Student: The target is UPF0122 protein E7322_07485, from Clostridia.

Target sequence: MEKRVELTRLLDFYGGLLTEHRREIMRMHLEEDLSLQEIADNMDITRQGVHDALGKAQKQLEEYEQKLGLLKRYQFLQKALTECEIALQEKTDTARKKALDLIKEIKLSER

Starting nanobody, numbered sequentially: DVQLVESGGGLVQPGGSLRLSCAASESISMLFEMAWYRQGPGEQRELVAVITPGGKSAYADSVKGRFTISRDNAKNMVYLLMSNLRPEDTAVYYCNRLNGGPWGQGTQVTVSS

Computed backbone of the complex, before any changes:
């Protein structure tokens, strides 16, 4: 997964645990695609201050993911559910068995 | 329609402790990440703690080391143990699924000398 996309998803999961300051800077960077200088101008701080806040916010988001694993679980579920949908469309006994095995894996992963 | 009922709030002196409780009306709520939020006077509602179904937890920096979130899945309960309380912790506290709604009435915590 591309790093910018990964951070955007981490912000969706964990952004509420960040300070409002760090969350807003990260949002401007990732979702509005603003440059560090544009963010600095918007928030009336230095470009270095933006760079430091982005670094700290990224580290916090990664630490939350290491502890909670919500992105990793989301990725597994999306992949497994997509494979189930594809398998069920094939309408063969082999495809049906594959879909049932994927559902079993999903149920085991939620333990 | 799942209901979440918060309780355990009250008036406490700085440095004191309180234990908040959240009762879910249905066990299906225990399949989700659960969270405590708070809303101070004139402030936006903010996330303070998250707990996974398996018991892993994370905290906002403002409460880390002072608050402990826990859950009892068999009883459909989520708890927030608040220690070393400060006037800044004064807020209505709400329980919900992480990024969920609708909201209950919450429970008022007031920290005042």
């Amino acid at each position: 997964m591309e790093k910018r996309v990964e951070l955007t998803r981490l912000l969706d999961f964990y952004g509420g645990l960040l300070t409002e300051h760090r969350r807003e800077i990260m949002r401007m960077h990732l979702e509005e695609d603003l440059s560090l200088q544009e963010i600095a101008d918007n928030m009336d701080i230095t470009r270095q201050g933006v760079h430091d806040a982005l670094g700290k916010a990224q580290k916090q988001l990664e630490e939350y993911e290491q502890k909670l694993g919500l992105l990793k679980r989301y990725q597994f579920l999306q992949k497994a559910l997509t494979e189930c949908e594809i398998a069920l469309q094939e309408k063969t006994d082999t495809a049906r068995k594959k879909a049932l095995d994927l559902i079993k894996e999903i149920k085991l992963s939620e333990r | 329609d799942v209901q979440l009922v918060e309780s355990g709030g009250g008036l406490v002196q700085p440095g004191g402790s309180l234990r908040l409780s959240c009762a879910a009306s249905e066990s299906i709520s225990m399949l989700f990440e659960m969270a405590w939020y708070r809303q101070g006077p004139g402030e936006q509602r903010e996330l303070v703690a998250v707990i996974t179904p398996g018991g892993k937890s994370a905290y906002a920096d403002s409460v880390k080391g002072r608050f402990t979130i826990s859950r009892d899945n068999a009883k459909n309960m989520v708890y927030l143990l608040m220690s070393n309380l400060r006037p800044e912790d004064t807020a209505v506290y709400y329980c919900n699924r992480l990024n969920g709604g609708p909201w209950g009435q919450g429970t008022q915590v007031t920290v005042s000398s």

Tutor: All structures and outcomes here come from comparing computed predictions, not from measurements.

Student: True or false: with E33M and T52V, predicted binding weakens.

Tutor: True, greatly. In the binder, CDR1's Glu33 touches target Leu70 and forms a salt bridge with Arg73, while CDR2's Thr52 rests on target Leu68. The variant cannot be placed reliably, so neither mutation takes the blame alone.

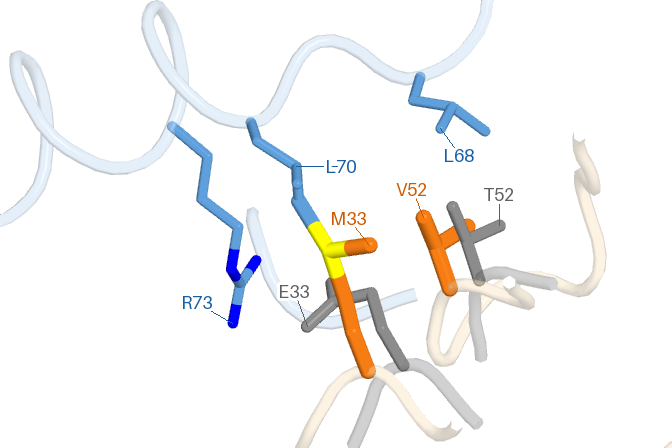
E33M and T52V near target Leu68, Leu70 and Arg73, with old side chains gray, new ones orange and target residues blue. These views use one predicted model apiece and draw its polar contacts as dashes; a bond that most other predictions lack is treated as absent in the text.

Student: Is the T52I, S57W variant a stronger or weaker binder?

Tutor: Stronger, as modelled, so it becomes the parent sequence for further mutations. Ile52 keeps the contact with target Leu68, perhaps suiting that greasy side chain better than threonine does. Trp57, like serine, only grazes target Lys67 and Leu68. Meanwhile, binder Phe32 gains target Leu70, Arg73 and Glu110, and binder Glu33 leaves Leu70.

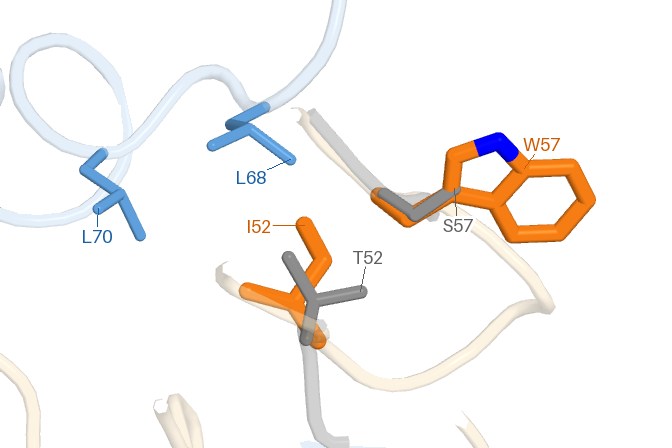
T52I and S57W near target Leu68 and Leu70.

Student: Does K56R with L98H hurt or help?

Tutor: It hurts predicted binding. Position 56 still only skims target Lys67 and Leu68. In CDR3, His98 meets target Phe13 more closely than leucine does, but a polar ring may suit that nonpolar spot poorly.

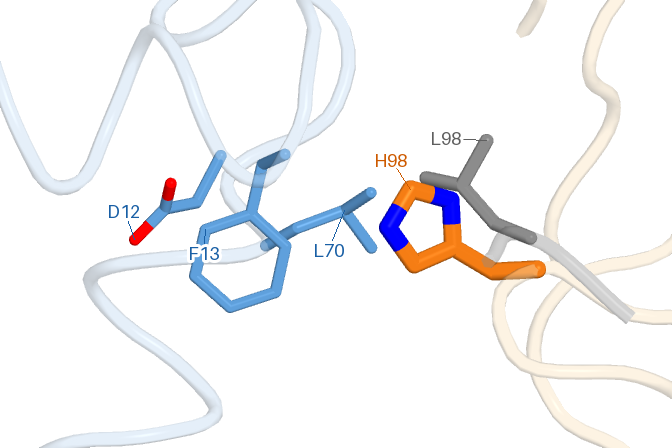
L98H near target Asp12, Phe13 and Leu70.

Student: Is the F32E, P53W variant worse than the parent sequence?

Tutor: Yes, far worse in the prediction, with no dependable placement. Glutamate replaces the ring lying against target Leu70, Arg73 and Glu110, and might repel Glu110. Tryptophan adds bulk where binder Pro53 just brushes target Glu110 and Arg111.

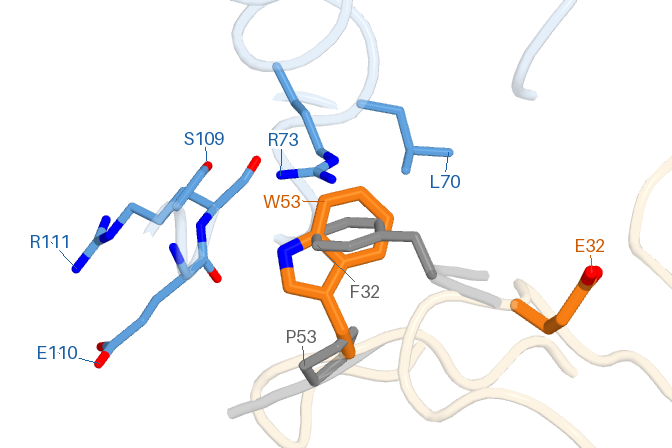
P53W and F32E near target Leu70, Arg73, Glu110 and Arg111.

Student: Would I regret ordering A58L with L98Y?

Tutor: Probably; predicted binding drops sharply, and the arrangement is uncertain. Binder Ala58 sits against target Tyr64 and Leu68, while binder Leu98 grazes target Phe13 and Leu70. Either larger replacement might crowd the interface.

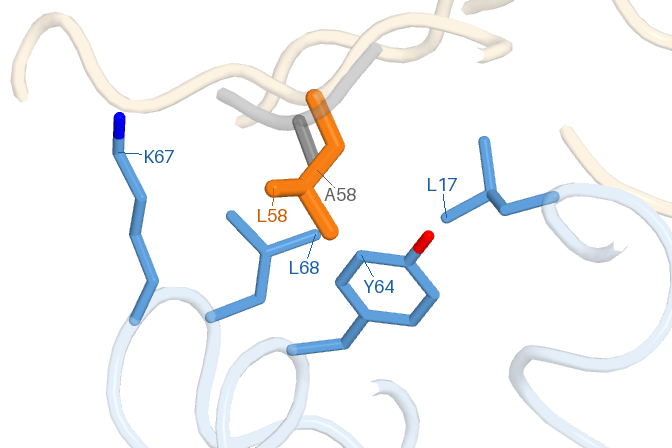
A58L near target Leu17, Tyr64, Lys67 and Leu68.

Student: True or false: E33A, K56R and A58V together weaken binding.

Tutor: False; predicted binding improves, making this the parent sequence. Ala33 nestles against target Leu70, whereas glutamate hardly reaches target Arg73. Val58 keeps target Tyr64 and Leu68 and adds Leu17 and Lys67, while Arg56 stays peripheral. Better nonpolar packing plausibly explains the shared gain.

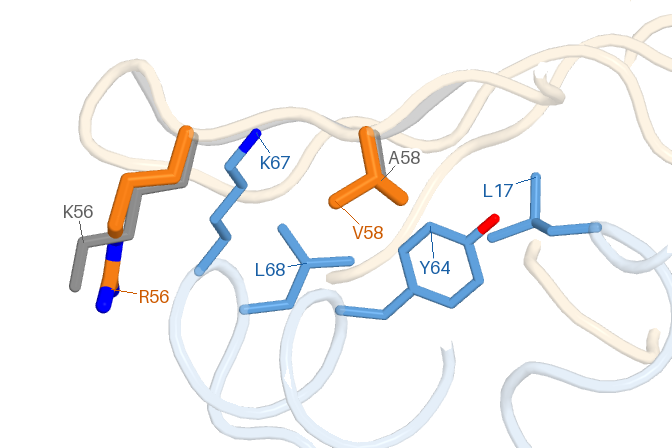
A58V and K56R near target Leu17, Tyr64, Lys67 and Leu68.

Student: Is the F32T, Y59W variant stronger or weaker?

Tutor: Much weaker, by prediction, with no clear binding geometry. Threonine probably cannot span target Leu70, Arg73 and Glu110 as phenylalanine does. Tryptophan also enlarges binder position 59, where tyrosine lightly touches target Leu17 and Tyr64.

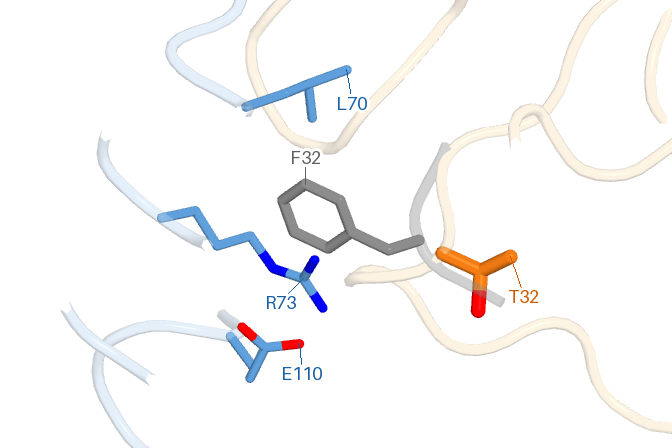
F32T overlaid on the parent's pose, near target Leu70, Arg73 and Glu110.

Student: Say whether A33M with Y59W hurts or helps.

Tutor: It hurts modelled binding badly, leaving no trustworthy contacts. Methionine may be too long where alanine meets target Leu70, but Y59W recurs from the previous round and could also be responsible.

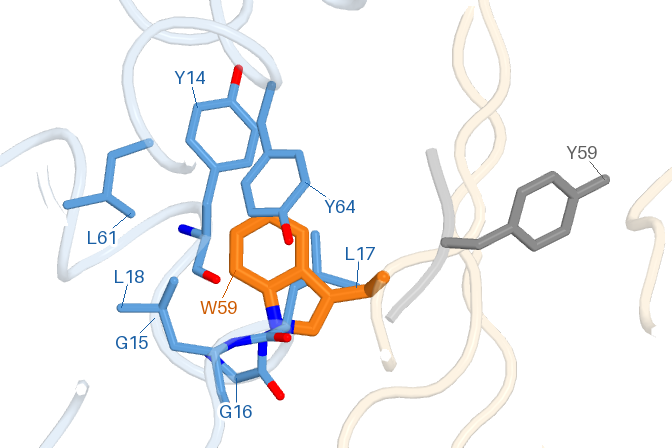
Y59W overlaid on the parent's pose, near target Leu17 and Tyr64.

Student: Is the F32E, V58Y variant worse at binding?

Tutor: Yes, it is predicted to be far worse, and its position is unresolved. The binder again loses its ring against target Leu70, and tyrosine may overfill valine's space among target Leu17, Tyr64, Lys67 and Leu68.

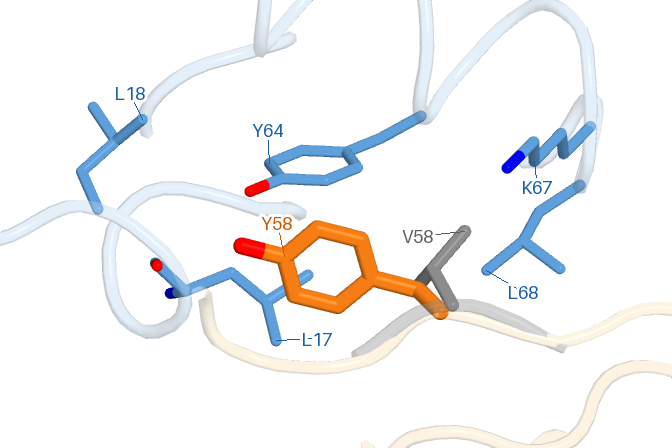
V58Y overlaid on the parent's pose, near target Leu17, Tyr64 and Leu68.

Student: Would I regret ordering V50I, Y59W and N99G?

Tutor: Probably; expected binding falls steeply, with no reliable placement. In the parent sequence, Val50 touches target Leu68 and Asn99 hydrogen-bonds to target Asp12's backbone. Glycine has no side chain to do that, though Y59W is again a suspect.

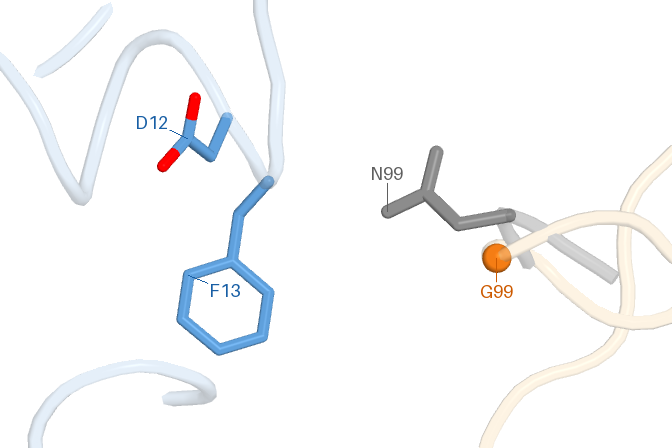
N99G overlaid on the parent's pose, near target Asp12 and Phe13.

Student: True or false: with R56K, V58A and N99L, the nanobody binds less well.

Tutor: True, far less well in the prediction. Ala58 loses target Leu17 and Lys67, binder Ala33 loses target Leu70, and position 56 stays marginal. Leu99 trades the bond to target Asp12 for contact with Phe13. Binder Tyr59 gains a backbone hydrogen bond to target Tyr64, and binder Asp61 a salt bridge to target Arg22, apparently without compensating.

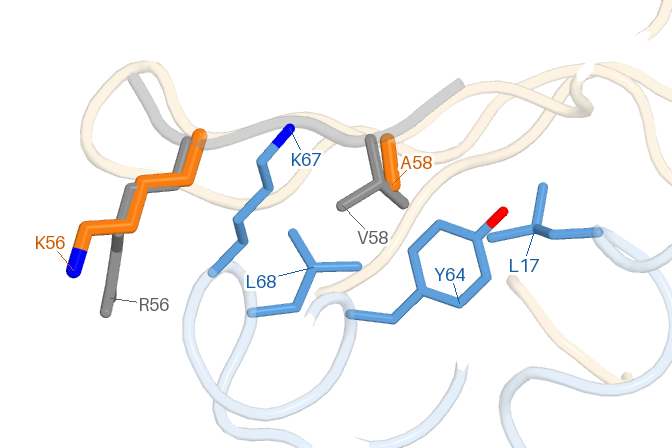
V58A and R56K near target Leu17, Tyr64, Lys67 and Leu68.

Student: Is the I52V, N99L variant stronger or weaker?

Tutor: Stronger, as computed, and it becomes the parent sequence. Val52 still rests on target Leu68, and binder Arg56 now hydrogen-bonds to that residue's backbone. Leu99 again swaps target Asp12 for Phe13, a natural hydrophobic partner. This suggests the previous round's loss does not come from N99L alone.

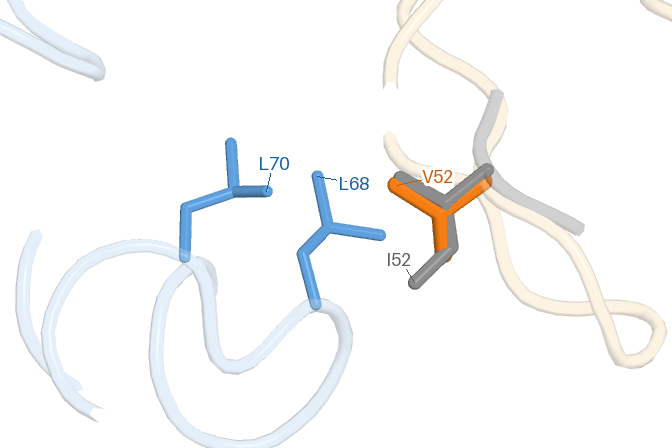
I52V near target Leu68 and Leu70.

Student: Does F32R with V50W hurt or help?

Tutor: It severely hurts predicted binding, and no convincing complex emerges. Arginine may be repelled by target Arg73, and tryptophan may not fit where valine meets target Leu68.

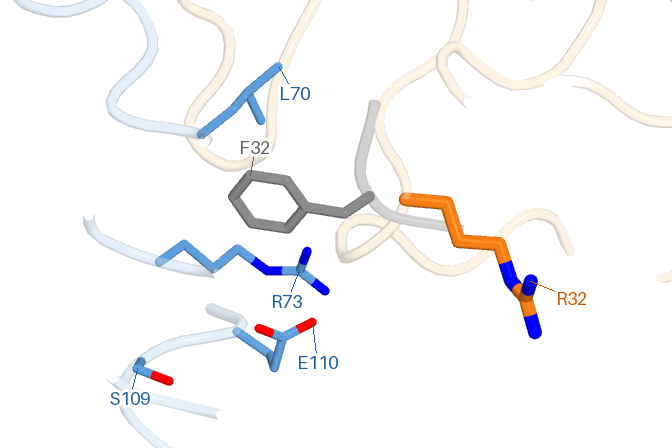
F32R overlaid on the parent's pose, near target Leu70, Arg73 and Glu110.

Student: Is the F32S, R56L, V58A variant worse?

Tutor: Yes, much worse as modelled, with uncertain geometry. It removes the ring against target Leu70, the side chain bonding to target Leu68's backbone, and some bulk beside target Leu17. Their costs cannot be separated.

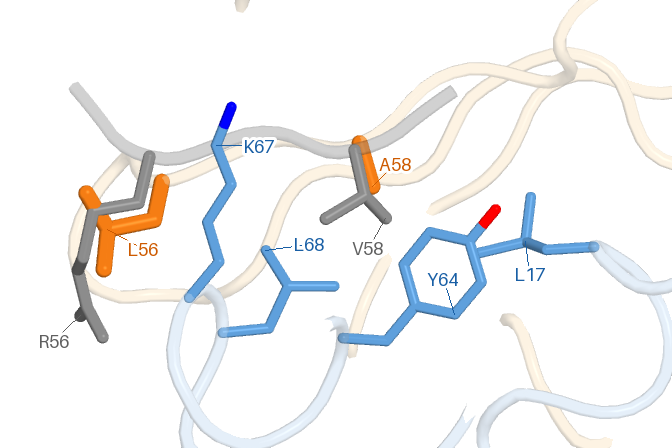
V58A and R56L near target Leu17, Tyr64, Lys67 and Leu68.

Student: Would I regret ordering V50I with Y59F?

Tutor: Not really; predicted binding is about unchanged, and the parent sequence stays. Ile50 reaches beyond target Leu68 to Tyr14 and Leu17, while Phe59 remains peripheral. Binder Val52 gains target Leu70, and binder Arg56 bonds to target Lys67's backbone. However, binder Phe32 loses its packing, perhaps cancelling those gains.

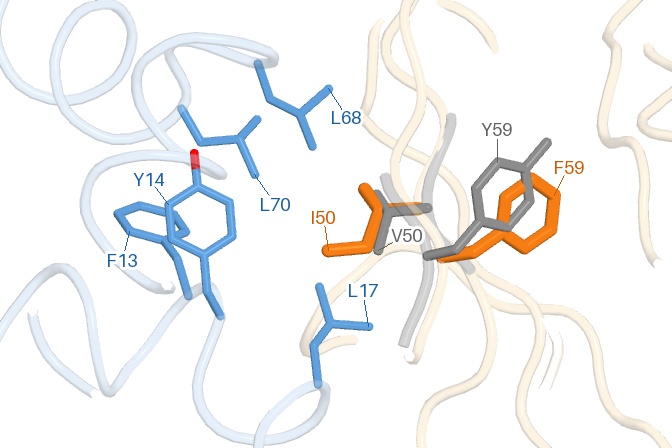
V50I and Y59F near target Tyr14, Leu17 and Leu68.

Student: True or false: R56K, W57S and V58A weaken binding.

Tutor: True, according to the prediction. Lys56 lacks the bond to target Leu68, Ala58 keeps only target Tyr64, and binder Phe32 disengages. New backbone hydrogen bonds, from binder Ser57 and Leu31 to target Lys67 and Arg73 respectively, seem insufficient, as does added packing by binder Val52 and Leu99.

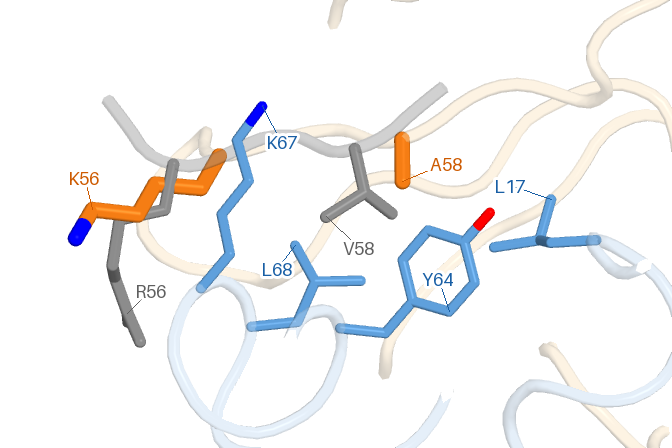
V58A and R56K near target Leu17, Tyr64, Lys67 and Leu68.

Student: Is the F32D, R56L, L98F variant stronger or weaker?

Tutor: Far weaker by prediction, with no settled placement. Aspartate brings negative charge near target Glu110, leucine cannot make arginine's hydrogen bond, and phenylalanine adds bulk near target Phe13. Any could contribute.

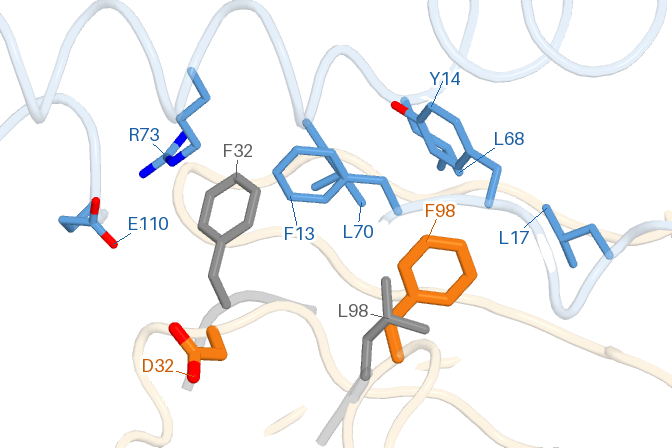
L98F and F32D near target Phe13, Leu70, Arg73 and Glu110.

Student: Which design comes out best?

Tutor: The one carrying E33A, T52V, K56R, S57W, A58V and N99L. It is predicted to bind far better than the start, with a confidently modelled interface.

Final sequence: DVQLVESGGGLVQPGGSLRLSCAASESISMLFAMAWYRQGPGEQRELVAVIVPGGRWVYADSVKGRFTISRDNAKNMVYLLMSNLRPEDTAVYYCNRLLGGPWGQGTQVTVSS

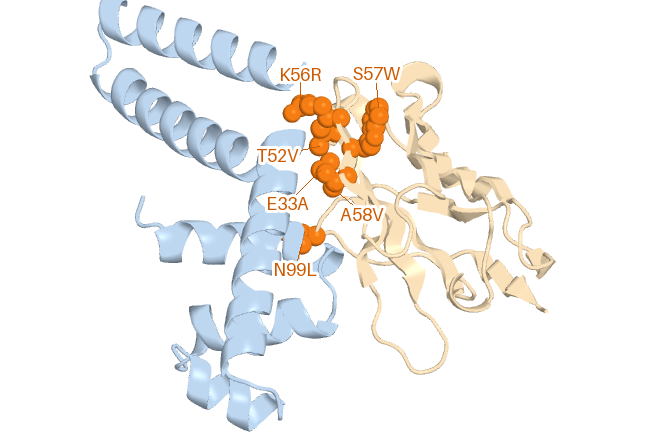
The final complex, with the target pale blue, the binder pale orange and mutated side chains as orange spheres.

Student: What does this target want from a binder?

Tutor: The predictions favor compact nonpolar side chains against its helices: Ala33 on target Leu70, Val50 and Val52 on target Leu68, Val58 among target Leu17, Tyr64, Lys67 and Leu68, and Leu99 on target Phe13. The binder's framework adds Leu47 against target Gly16 and Leu17. Hydrogen bonds run from binder Arg56 to target Leu68's backbone and from binder Asp61 to target Gln60.

They also favor keeping binder Phe32, since every variant with a polar or charged replacement fares far worse. They disfavor methionine at 33, tryptophan at 50 or 59, and leucine, tyrosine or a return to alanine at 58. Every round combines mutations, so each single-position preference remains an inference.